# Fitting a helical minibinder to a Chloroflexota cyclase

A phenylalanine on a β-strand marks the site on this cyclase from Chloroflexota, where strand valines meet a helical rim and its adjoining loops. The binder is a 91-residue minibinder with three helices. Nothing here was assayed: all structures and all effects on binding are a model's predictions.

Target sequence: MNVKVIVSFEVEDWGHFKEKFDSFEPFRTEAGITANAHKQVGTANTVFIIGDAPSIEAFQAFSGSDAQAERMTSAGVKSAPNVVVLES

Starting binder sequence: DDEEEEEEDKDKDKKKIFILMWIIEIYEPILIILLNRKPGGDGDDELESLYKKLERLIEKFKKANKNGDEEEAKKILKEGKKLLKELKKAQ

At the start, binder helix 1 lies along the site, with its W22 against target F9. Each candidate carries mutations made on the template, meaning the best design so far, and is compared with it.

## 1. K15Y + Q91V

Binder K15 rests against target T73, and the terminal Q91 grazes target Q60. With K15Y + Q91V in the binder, predicted affinity rises, and this candidate becomes the template. Y15 keeps T73 and adds a hydrogen bond to the backbone of target E70, while V91 makes no lasting contact. The tyrosine, offering both a broad ring and a hydroxyl, is the likelier contributor, though it is not tested alone.

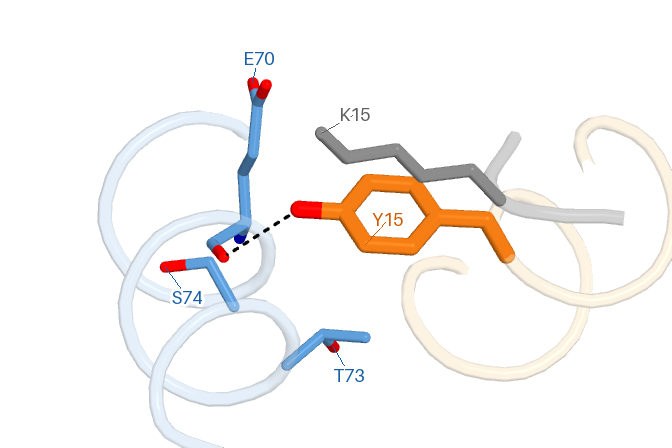
K15Y beside target E70, T73 and S74, with the old side chain gray, the new one orange and target residues blue. The close-ups each come from a single predicted structure, whose polar contacts are dashed; only those that persist from model to model count as bonds in the text.

## 2. L84M

Binder L84, in helix 3, has no persistent contact with the target. Relative to the template, L84M is predicted to bind worse and is dropped. The model cannot place this candidate reliably. Interface contacts offer no explanation, though a more flexible side chain might loosen the binder's own packing.

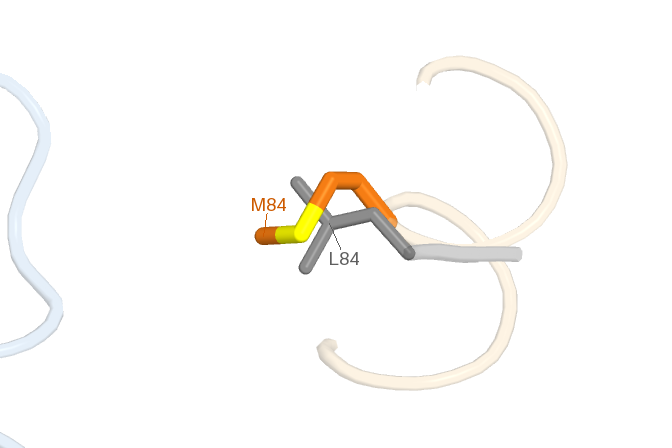
L84M, with no target residue near enough to draw.

## 3. E25D + F61L

Binder E25 lies against target A80 and P81, and F61 reaches A80 from helix 2. The pair sends predicted binding down, so the template stands. No dependable binding geometry emerges. Both replacements are smaller and may fall short of this target loop, but their effects cannot be separated.

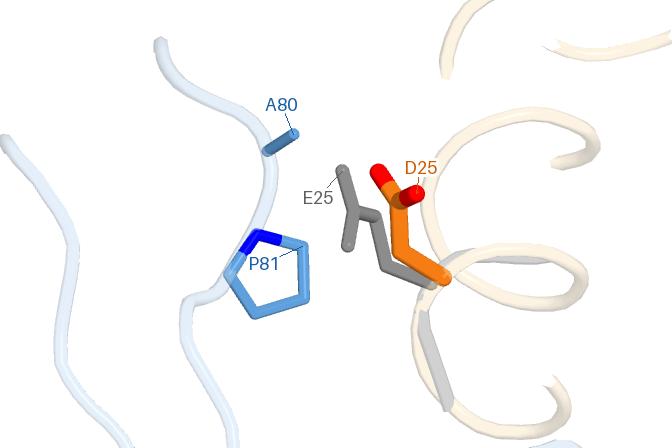
E25D beside target A80 and P81.

## 4. I30F + N65Q

Binder I30 sits on target I56 and Q60, while N65 only brushes target K78. When I30F + N65Q goes in, predicted affinity roughly holds, and the template is kept. F30 retains both neighbours and adds target E57, and Q65 hydrogen-bonds to the K78 backbone. There seems to be room for a larger hydrophobic residue at 30, but the extra contacts bring no evident gain.

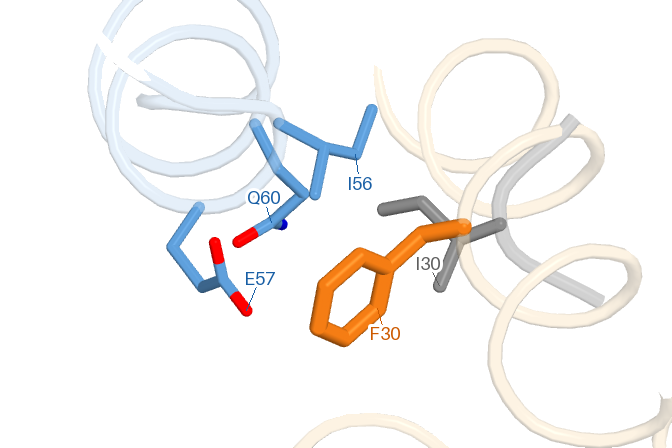
I30F beside target I56, E57 and Q60.

## 5. F18Y + Y27R

Binder F18 leans on target K78, and Y27 both covers and hydrogen-bonds to target Q60. Against the template, this candidate is predicted to bind far worse and is discarded. Its position on the target is uncertain. The added hydroxyl at 18 may be hard to accommodate, or a flexible, charged arginine may replace the ring at 27 poorly.

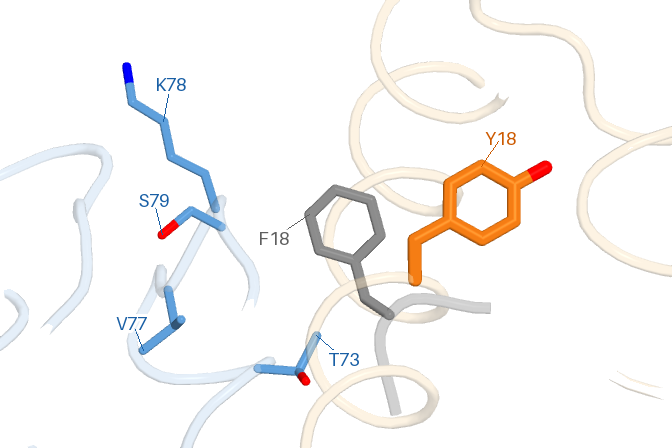
F18Y, overlaid on the earlier design's pose, beside target T73, V77, K78 and S79.

## 6. E4V + E28P

Neither binder E4, in a loop, nor E28, in helix 1, engages the target steadily. With both mutations, computed binding is down, and neither is kept. The model finds no convincing arrangement. Proline lacks the amide hydrogen that a helix needs, so P28 plausibly distorts the main binding helix, although E4V may also contribute.

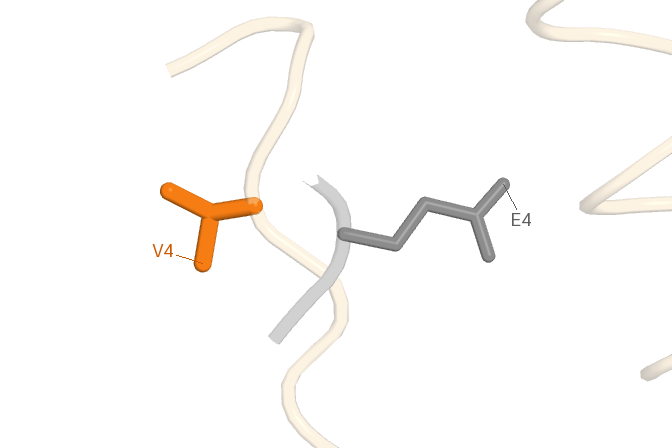
E4V, with no target residue within drawing range.

## 7. I26K

Binder I26 nestles among target F59, Q60, S63 and G64. Putting I26K into the binder makes predicted affinity fall sharply, and the template stays. The complex is no longer modelled with confidence. This patch has no acidic partner for lysine, so the likely cost is burying a charge where a hydrophobic side chain fitted.

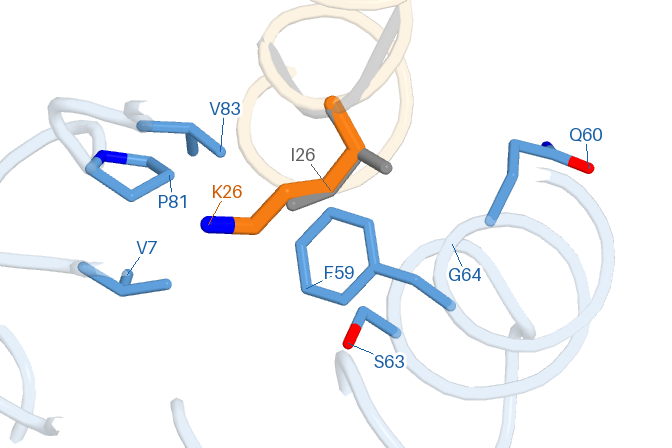
I26K, overlaid on the earlier design's pose, among target V7, F59, Q60, S63, G64, P81 and V83.

## 8. I19K + L34M

Binder I19 contacts target A69, E70 and T73, whereas L34 has no regular target partner. Relative to the template, the pair is predicted to bind better, and both mutations carry forward. K19 preserves the packing, extends it to target D66 and forms salt bridges with D66 and E70. M34 stays off the interface.

Elsewhere, binder Y15 gains a hydrogen bond to target E70, binder I30 reaches target E57, and binder R37 forms a salt bridge with E57, while binder I23 loses target D66. Lysine probably suits this spot because its carbon chain packs while its charge meets an acidic rim, but L34M may share the credit.

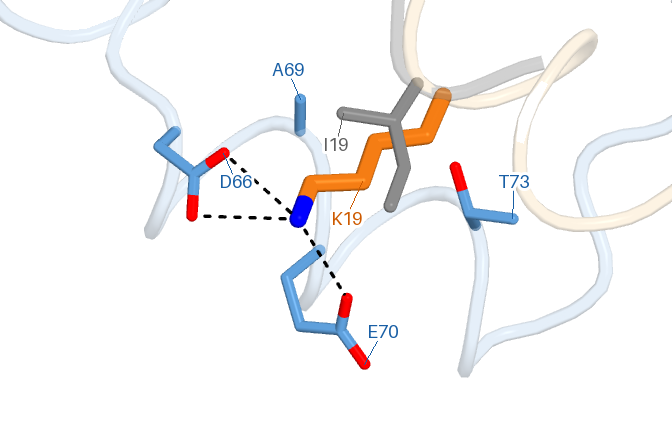
I19K beside target D66, A69, E70 and T73.

## 9. I30A

Binder I30 now touches target I56, E57 and Q60. With I30A, predicted binding drops far below the template's, and the mutation is rejected. No reliable placement remains. Since phenylalanine is tolerated here in candidate 4, the position appears to need hydrophobic bulk that a methyl group cannot supply.

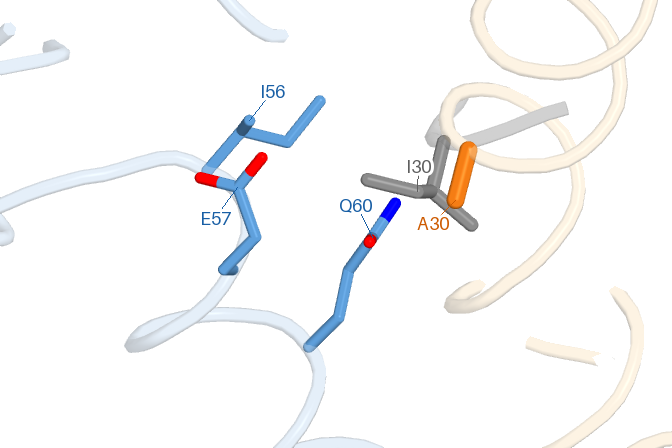
I30A beside target I56, E57 and Q60.

## 10. Y27E + F61M

Binder Y27 lies over target Q60, and F61 meets target A80. When both are replaced, predicted affinity falls steeply, leaving the template unchanged. The model cannot settle on a bound arrangement. Each position also loses its ring in an earlier unfavourable pair, so either aromatic, or both, may matter.

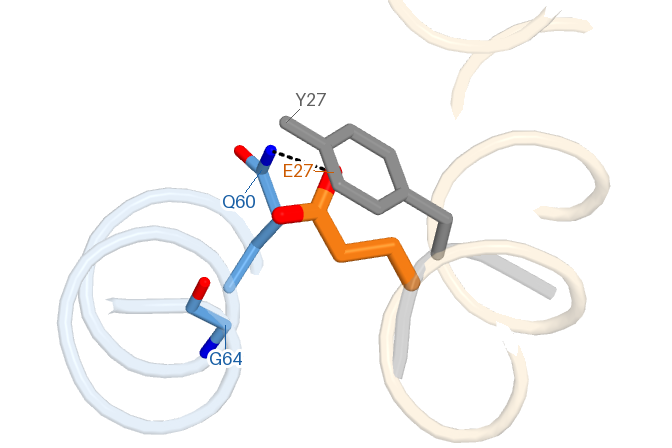
Y27E beside target Q60 and G64.

## 11. I23V

Binder I23 spans target G64 and A69. Compared with the template, I23V is expected to bind worse and is set aside. V23 keeps G64 but misses A69. The salt bridge from binder K19 to target D66 also disappears, as does binder I30's contact with target E57. Isoleucine's extra carbon apparently helps seat the helix against these small target residues.

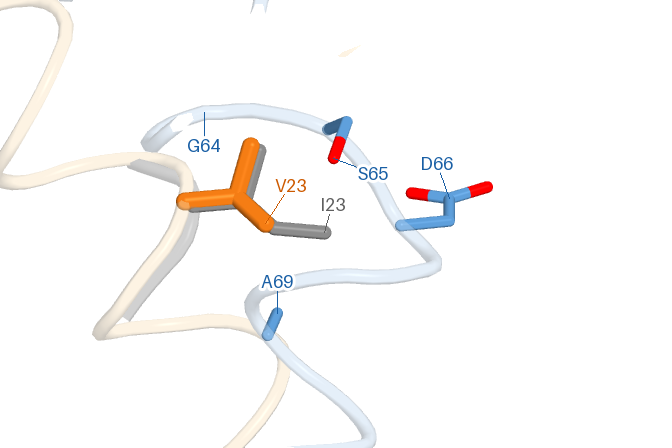
I23V beside target G64, S65, D66 and A69.

## 12. M21Q + I26V

Binder M21 skims target P81, while I26 fills the space by target F59, Q60, S63 and G64. Together the mutations take modelled binding far down, and neither is retained. The docking is left unresolved. Valine may underfill the patch, which together with I26K suggests that 26 needs both size and nonpolar character. M21Q could also be responsible.

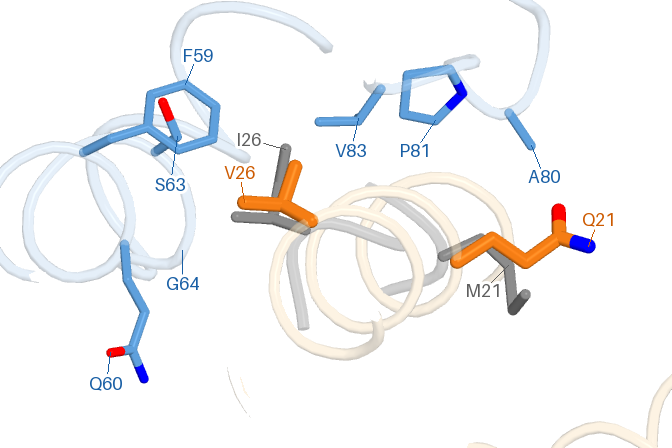
I26V and M21Q beside target F59, Q60, S63, G64, A80, P81 and V83.

## 13. G80A

Binder G80, in helix 3, makes no sustained target contact. With G80A in place, predicted affinity falls a long way, so glycine stays. The model offers no trustworthy complex, and the contacts do not say why. Alanine normally favours helices, but its methyl group may crowd a tight junction within the binder.

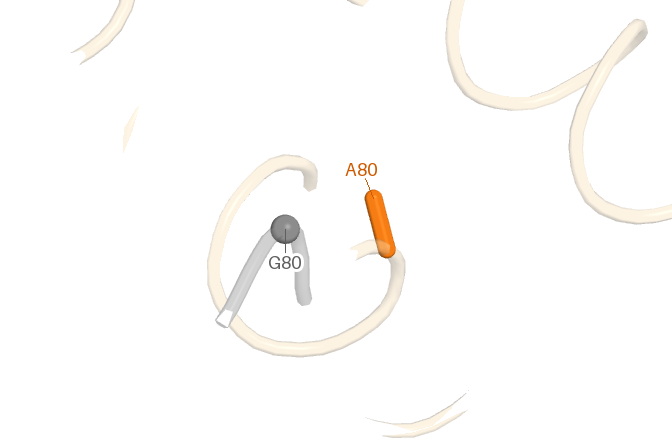
G80A, overlaid on the earlier design's pose, with no target residue close enough to show.

## 14. Y15S + I23N

Binder Y15 hydrogen-bonds to target E70 and lies along E70, T73 and S74, while I23 covers target G64 and A69. Relative to the template, this pair is predicted to bind far worse and is not adopted. Its binding mode is poorly defined. Serine gives up the ring's reach and asparagine makes a nonpolar contact polar. Both fit earlier results at these positions, but neither is isolated.

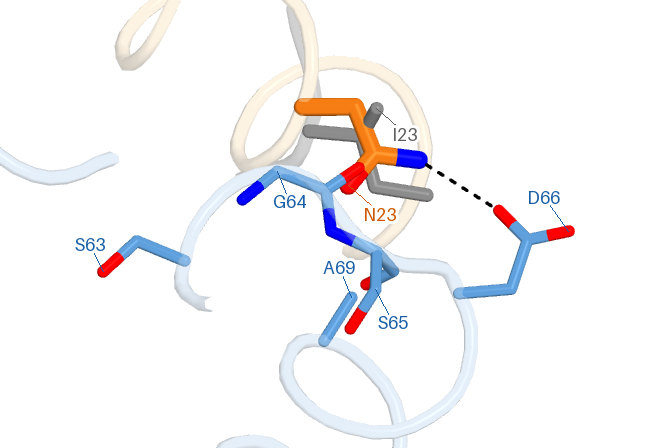
I23N beside target S63, G64, S65, D66 and A69.

## 15. F18I

In the template, binder F18 touches only target K78. With F18I, predicted binding is up, and this candidate becomes the template. I18 contacts target T73, V77 and K78, as F18 did in the starting design. Binder F61 gains target S79, while binder I30 loses target Q60. A compact, branched side chain may now fit this corner better than a ring, consistent with the poor showing of the candidate containing F18Y.

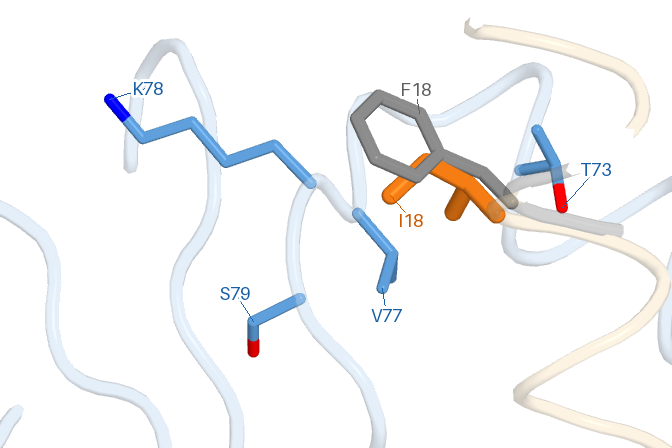
F18I beside target T73, V77, K78 and S79.

## 16. Y27N + L87V

Binder Y27 still rests on target Q60, and L87, in helix 3, has no stable target contact. When Y27N + L87V goes in, predicted affinity falls heavily, and the template is retained. No credible bound structure results. Asparagine may be too small to cover Q60 as the ring does, though valine could also weaken helix 3.

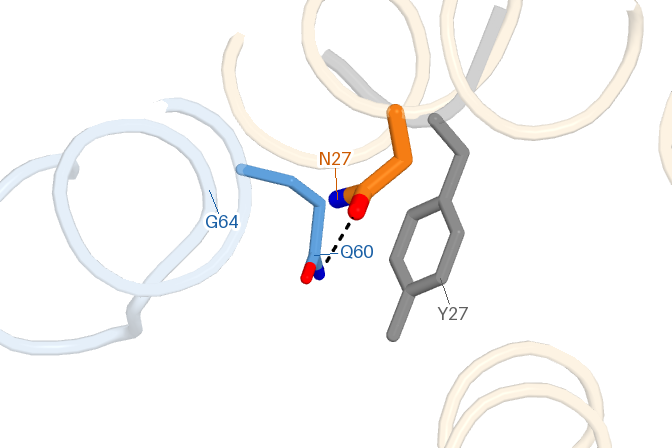
Y27N beside target Q60 and G64.

## The best design

Candidate 15 is the overall best, carrying K15Y + F18I + I19K + L34M + Q91V. It is predicted to bind far better than the starting design, and its interface is modelled with confidence.

Final binder sequence: DDEEEEEEDKDKDKYKIIKLMWIIEIYEPILIIMLNRKPGGDGDDELESLYKKLERLIEKFKKANKNGDEEEAKKILKEGKKLLKELKKAV

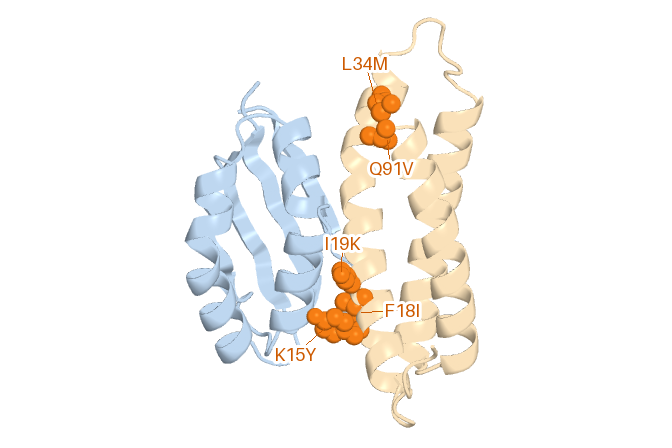
The whole final complex, with the target pale blue, the binder pale orange and side chains that differ from the start as orange spheres.

## What this target wants

The predictions favour a helix with a hydrophobic centre. Binder W22, never mutated here, contacts target F9, A69, M72, V77 and P81 and hydrogen-bonds to the S63 backbone. Around it, isoleucine is preferred at binder positions 18, 23 and 26. Position 30 appears to need bulk, although it has no steady target contact in the final model. Binder P29 and I33 extend the nonpolar face to target V83, V85 and I56.

At the rim, the favoured designs pair binder K19 with target D66 and E70, and binder R37 with target E57. Binder Y15 supplies packing and hydrogen bonding along target E70, T73 and S74. Aromatics are worth keeping at binder 27, over target Q60, and 61, beside target S79 and A80, although both were changed only in pairs.

The predictions argue against a charge at binder 26, smaller side chains at 23 or 30 and, less certainly, a further proline in helix 1. They also favour leaving binder G80 and L84 alone, since even mild changes away from the interface can lower computed affinity.